# Designing a minibinder for phosphoribosyl-AMP cyclohydrolase

The binder covers two neighbouring helices of this bacterial phosphoribosyl-AMP cyclohydrolase and extends onto an adjacent strand and loop. The structures and outcomes described here are all computed, and none has been tested in the laboratory.

Target sequence: MKYSLLLTTTALATLTAACATATPAPTSPTAQPAITRAQVEAAQTAWCSALVQLGKTATPEEAKTLASQVIDTAYNYAEGPVLFKPTLTFGAQTFRMTKAGALAYFVGGDPAYPDDTGFALRKWVTCTPALAEIVTSGDMAIAMGNVHFEDVKGNKVMVDKTFGYKRDATGALRIVLHHSSLPYSSSK

Starting binder, 67 residues: GLEEIADEVFRQIRLSPNYLALLRRMPDVPVILFRLAVYGDPNYTDEEKEEQEEKVRERAREILEEA

Predicted structure:
Amino acid sequence: MKYSLLLTTTALATLTAACATATPAPTSPTAQPAITRAQVEAAQTAWCSALVQLGKTATPEEAKTLASQVIDTAYNYAEGPVLFKPTLTFGAQTFRMTKAGALAYFVGGDPAYPDDTGFALRKWVTCTPALAEIVTSGDMAIAMGNVHFEDVKGNKVMVDKTFGYKRDATGALRIVLHHSSLPYSSSK
Amino acid sequence: GLEEIADEVFRQIRLSPNYLALLRRMPDVPVILFRLAVYGDPNYTDEEKEEQEEKVRERAREILEEA
Repeated sequence: MKYSLLLTTTALATLTAACATATPAPTSPTAQPAITRAQVEAAQTAWCSALVQLGKTATPEEAKTLASQVIDTAYNYAEGPVLFKPTLTFGAQTFRMTKAGALAYFVGGDPAYPDDTGFALRKWVTCTPALAEIVTSGDMAIAMGNVHFEDVKGNKVMVDKTFGYKRDATGALRIVLHHSSLPYSSSK
Repeated sequence: GLEEIADEVFRQIRLSPNYLALLRRMPDVPVILFRLAVYGDPNYTDEEKEEQEEKVRERAREILEEA
């Protein structure tokens, strides 16, 4: 006489009342200090210094090498999207959502971007940011202001700028938004 | 750390086939790249960043003297 043991595990009927204190889900990123105006000004000053340095390059190959390093360091293309509308772009190639498009804008010489002449090759001798205002939220900031340029021939250009920044994993600011335009002139 | 960030700057520069010629004409390039790497970083004070900048400048000079 042997009965087969049917093992039915119905372990679902437990128990009660472990929810005396429902805590919110802990999902905060590691707390880093909020982005400050001084940090955004430092970022724009460094960007300007890089542009002036690009104007001192002697060959297209040198300019492309340095510009590639500047973009890799200052912009967030390696980690995520960057929204870029440079001053002098138009038509179907207006927006430069890839590193290749940004590089072509700054140094030219890419057949995929035939209208780019290389903004950085104009030999800018001064680049001066004039931050008007920022809005910050945690690891991100958006900033509006002007940038004043002067080239080696003494020509002066001023542009309206919007920059967006995000802290990377190390805490440093990286550009995630860059929009630049010539000011509207009502005298015309 | 800041020294490791500076080491990476010089590693990237050395990838250029003509990096010595670059440094001779443009000795500020390593400092510019270092500033770009650390701007807004809250883990370091302005004094710490500036101190490392001087070491970056000295290292660039030493590379040129050893060439």

The binder's third helix lies against the target's helices, and the loop after it runs alongside target residues 167–174. Each trial makes replacements in the binder and is compared with the working design, the best version so far.

Trial 1. Q12, in the binder's first helix, makes a backbone hydrogen bond with target Q69. What does Q12R do? Result: It is predicted to boost binding and enters the working design. Arginine keeps the same bond, so the contacts leave the gain unexplained.

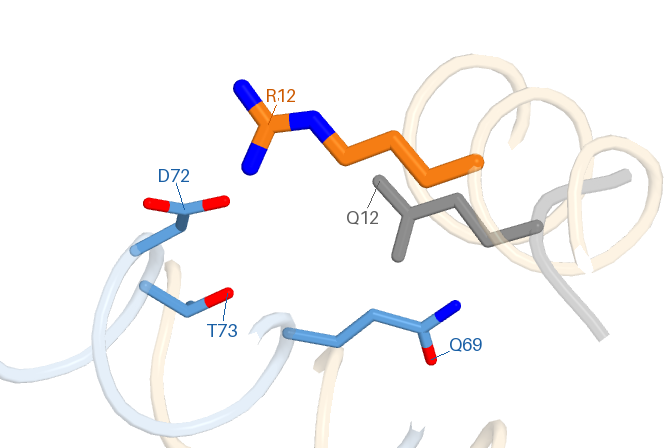
Q12R near target Q69, D72 and T73, with the old side chain gray, the new one orange and target residues blue. In every panel, a dashed line is a polar contact in that particular model; a bond that most other predictions lack is treated as absent in the text.

Trial 2. Binder loop residue Y39 rests against target A43 and L173, and its backbone hydrogen-bonds to that of L173. How does Y39A fare? Result: It is predicted to boost binding greatly and is kept. Alanine retains the A43 contact and the backbone bond while giving up packing against L173. The loop probably sits more comfortably without a bulky ring.

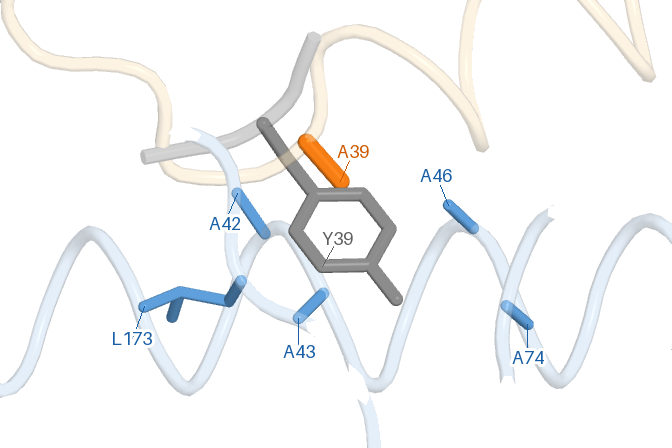
Y39A beside target A42, A43, A46, A74 and L173.

Trial 3. L33, in the binder's third helix, lies against target Q69 and V70. What follows from L33V? Result: Predicted binding is about the same, and leucine stays. Valine touches target T73 instead, perhaps trading one modest nonpolar contact for another.

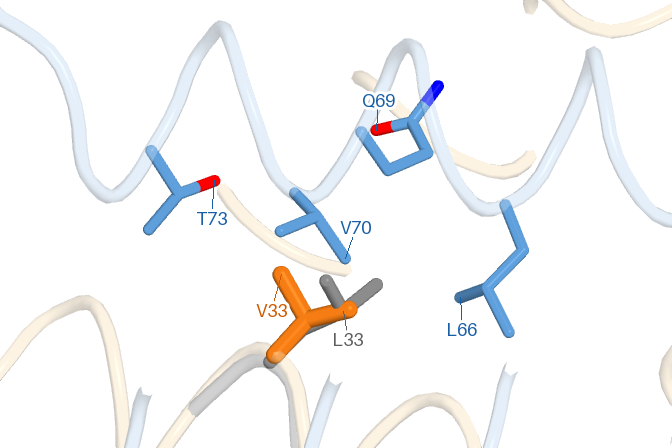
L33V with target L66, Q69, V70 and T73.

Trial 4. Binder loop residue D41 sits against target G171 and A172. What is the effect of D41T? Result: The replacement is predicted to boost binding and is carried forward. Threonine keeps these contacts and hydrogen-bonds to the backbone of target T170. Binder M26, V29 and L36 also gain packing, so the benefit may not be purely local.

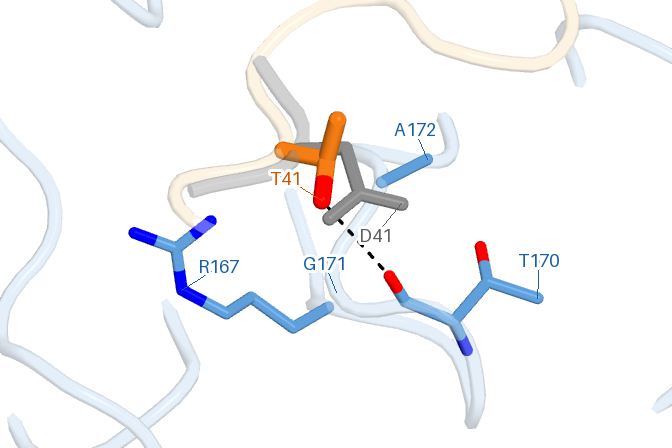
D41T beside target R167, T170, G171 and A172.

Trial 5. L22, in the binder's second helix, touches target E62, while binder T41 bonds to the target T170 backbone and touches G171 and A172. How does L22Q/T41N compare? Result: The pair is predicted to boost binding, and both join the working design. Q22 hydrogen-bonds to target Q69, N41 preserves threonine's contacts, and binder R12 shifts from target Q69 to D72. Glutamine may suit this polar patch, but neither replacement can be credited alone.

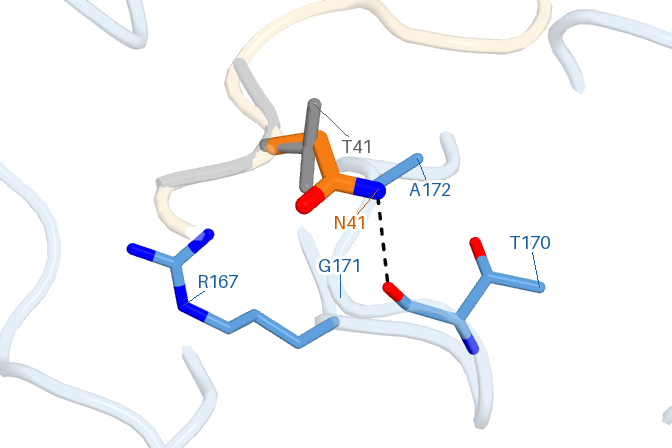
T41N with target R167, T170, G171 and A172.

Trial 6. Binder R12 now lies against target D72 and hydrogen-bonds to T73. What happens with R12K? Result: Predicted binding hardly moves, and arginine stays. Lysine only grazes target Q69, suggesting that arginine's particular contacts are dispensable.

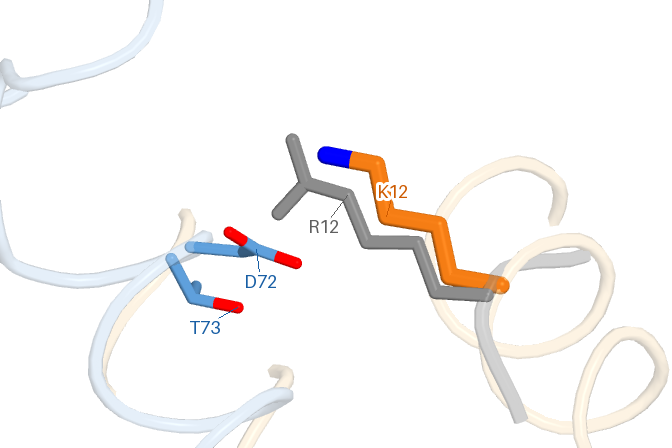
R12K near target D72 and T73.

Trial 7. Binder N41 bonds to the target T170 backbone and rests on G171 and A172. What does N41W do? Result: It is predicted to diminish binding and is dropped. Tryptophan touches these same residues without the hydrogen bond. Binder A39 and N43 also lose their bonds to the target backbone, suggesting that the large ring displaces the loop.

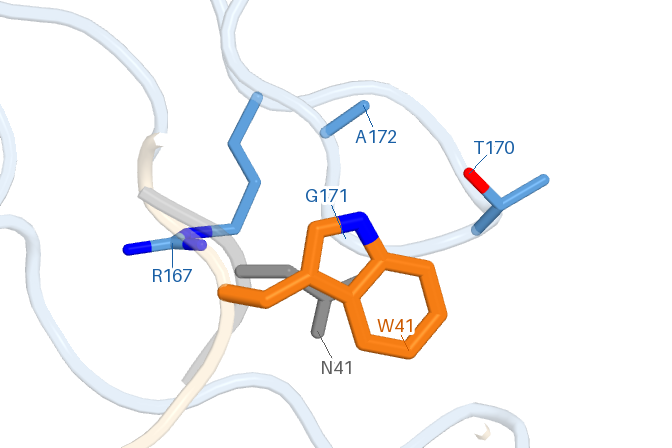
N41W beside target R167, T170, G171 and A172.

Trial 8. In the binder's third helix, V29 touches target Q53 and L66. Binder L36 nestles among target A46, V70, T73 and A74, with a backbone hydrogen bond to R174. How does V29M/L36Y fare? Result: The pair is predicted to diminish binding sharply and is discarded. M29 loses Q53, while Y36 reaches target W47 but loses the R174 bond. Crowding is plausible, though either replacement could be responsible.

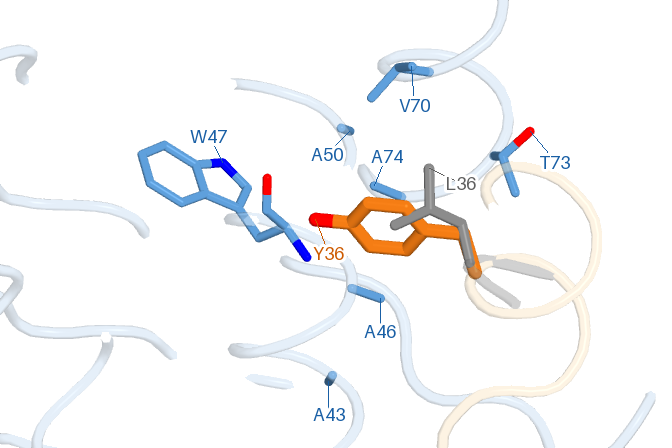
L36Y among target A43, A46, W47, A50, V70, T73 and A74.

Trial 9. Binder A39 touches target A43 and shares a backbone hydrogen bond with L173. What comes of A39V? Result: Predicted binding is essentially unchanged, so alanine remains. Valine keeps both interactions and also touches target A42. The site apparently accepts a small branched side chain more readily than tyrosine.

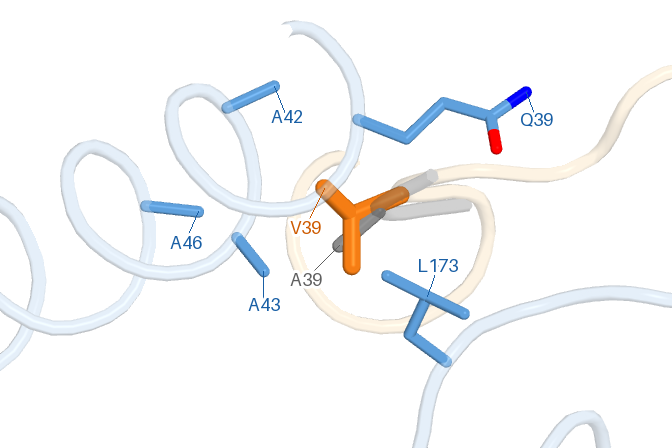
A39V with target Q39, A42, A43, A46 and L173.

Trial 10. Binder L36 occupies the hollow formed by target A46, V70, T73 and A74 and makes a backbone bond with R174. What does L36I do? Result: Predicted binding holds level, and leucine is retained. Isoleucine keeps the packing but loses the bond, suggesting that a nonpolar side chain of the right size matters more.

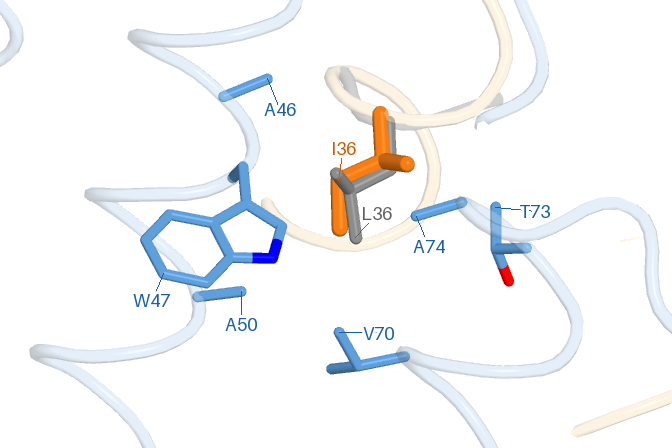
L36I among target A46, W47, A50, V70, T73 and A74.

Trial 11. Binder L33 rests on target Q69 and V70. What is the outcome of L33R? Result: It is predicted to diminish binding greatly and is set aside. Arginine touches and hydrogen-bonds to Q69 but leaves V70, and binder L36 loses target A74. The new bond probably cannot repay the cost of placing a charge in a nonpolar patch.

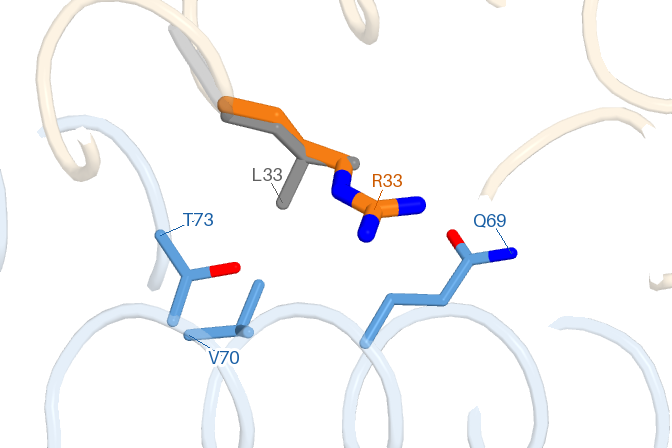
L33R beside target Q69, V70 and T73.

Trial 12. R25, in the binder's second helix, forms a salt bridge with target E62 and bonds to the K56 backbone. Binder L33 touches target Q69 and V70. How does R25V/L33M compare? Result: Together they are predicted to diminish binding steeply, and neither is kept. V25 has no lasting target contact, whereas M33 keeps leucine's partners and adds target T73. Losing arginine's polar interactions is a likely cause, though the replacements are not tested separately.

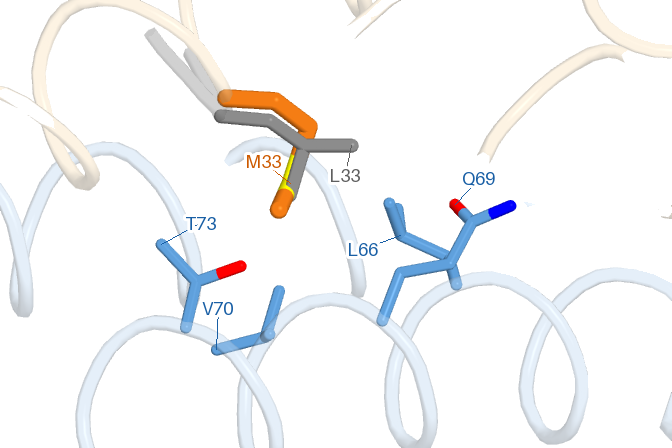
L33M with target L66, Q69, V70 and T73.

Trial 13. Binder L36 contacts target A46, V70, T73 and A74, plus R174 through a backbone bond. What follows from L36F? Result: It is predicted to diminish binding, so leucine stays. Phenylalanine keeps all these interactions and also reaches target W47 and A50. Touching more is no help here, probably because the ring is too bulky for the hollow.

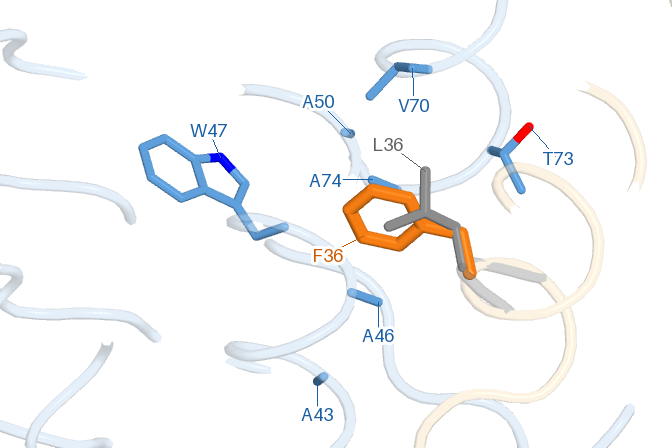
L36F among target A43, A46, W47, A50, V70, T73 and A74.

Trial 14. Binder N41 touches target G171 and A172 and bonds to the T170 backbone. What happens with N41D, which restores the starting residue? Result: Predicted binding is much the same, and asparagine remains. Aspartate keeps the packing without the bond. That bond therefore seems optional in this design, and may not explain the gain in trial 4.

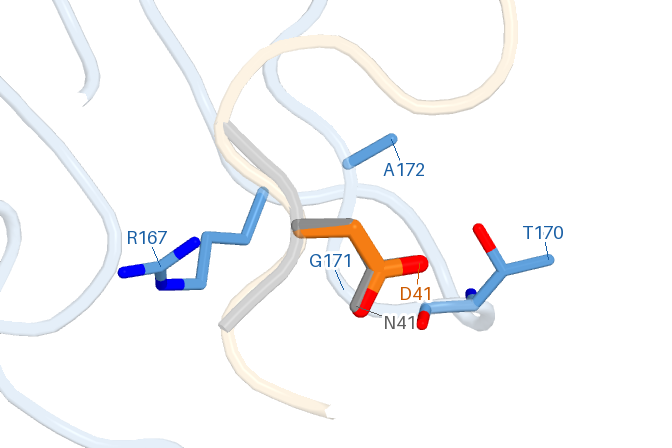
N41D beside target R167, T170, G171 and A172.

Trial 15. In the binder's loop, G40 makes a backbone hydrogen bond with target R167, and N43 bonds to the target T170 backbone. How does G40M/N43Q fare? Result: The pair is predicted to diminish binding severely and is rejected. Q43 keeps its bond, but M40 loses R167 and lies against target A43 and L173. Binder V29, I32 and A39 also lose contacts. The loop may need glycine's compactness and flexibility, although Q43 could share the blame.

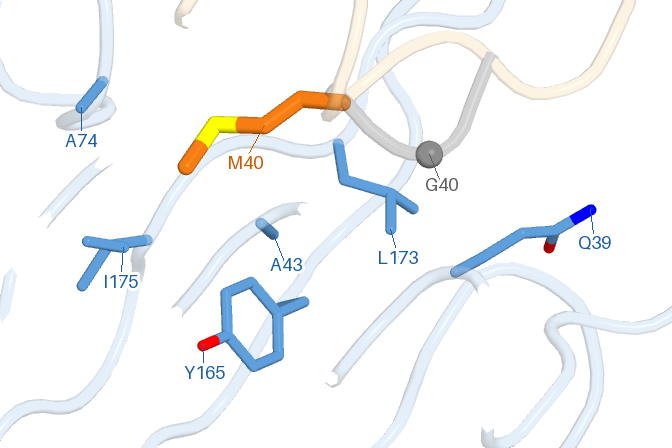
G40M with target Q39, A43, A74, Y165, L173 and I175.

Trial 16. I32, in the binder's third helix, covers target S49, A50 and Q53. What does I32A do? Result: It is predicted to diminish binding and is not adopted. Alanine only brushes these residues, and is probably too short to bury this stretch of helix.

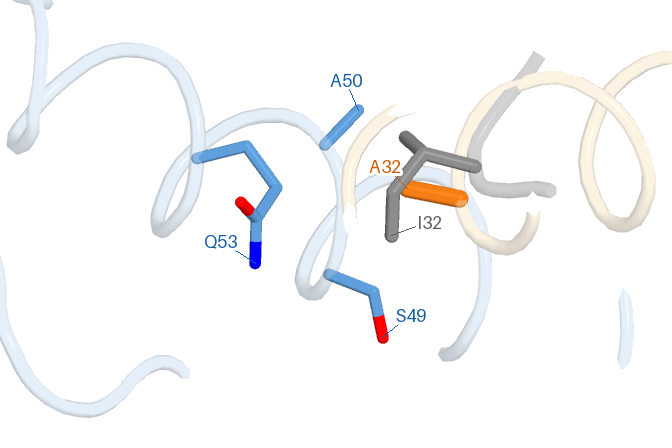
I32A beside target S49, A50 and Q53.

The best design overall is the one reached in trial 5, carrying Q12R/L22Q/Y39A/D41N. Together these replacements are predicted to boost binding greatly over the start, and the interface is modelled with confidence.

Final binder: GLEEIADEVFRRIRLSPNYLAQLRRMPDVPVILFRLAVAGNPNYTDEEKEEQEEKVRERAREILEEA

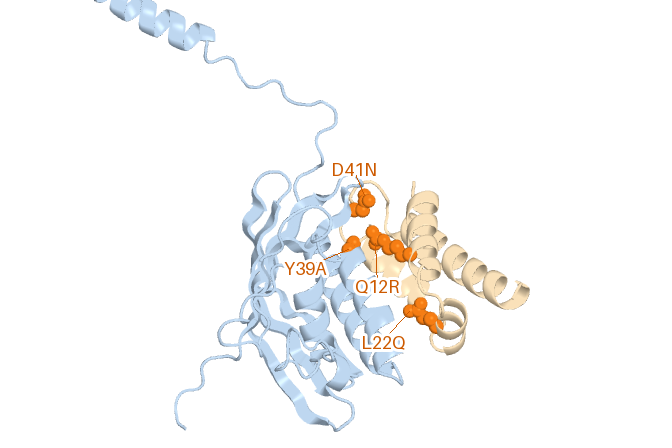
The final complex, with the target pale blue, the binder pale orange and side chains that differ from the start as orange spheres.

Against the target's helices, the predictions favor medium-sized aliphatic side chains on the binder: isoleucine at 32, leucine or valine at 33, and leucine or isoleucine at 36, with V29 alongside. On the polar flank they favor arginine or lysine at binder position 12. They also support keeping binder Q22 and R25, near target Q69 and E62, though the evidence for both comes from paired replacements.

Along target residues 167–174, the predictions favor a compact binder loop, with alanine or valine at 39, a small polar residue at 41, and probably the original G40 and N43. The choices they disfavor in the binder are aromatic rings at 36, 39 and 41, arginine at 33 and alanine at 32.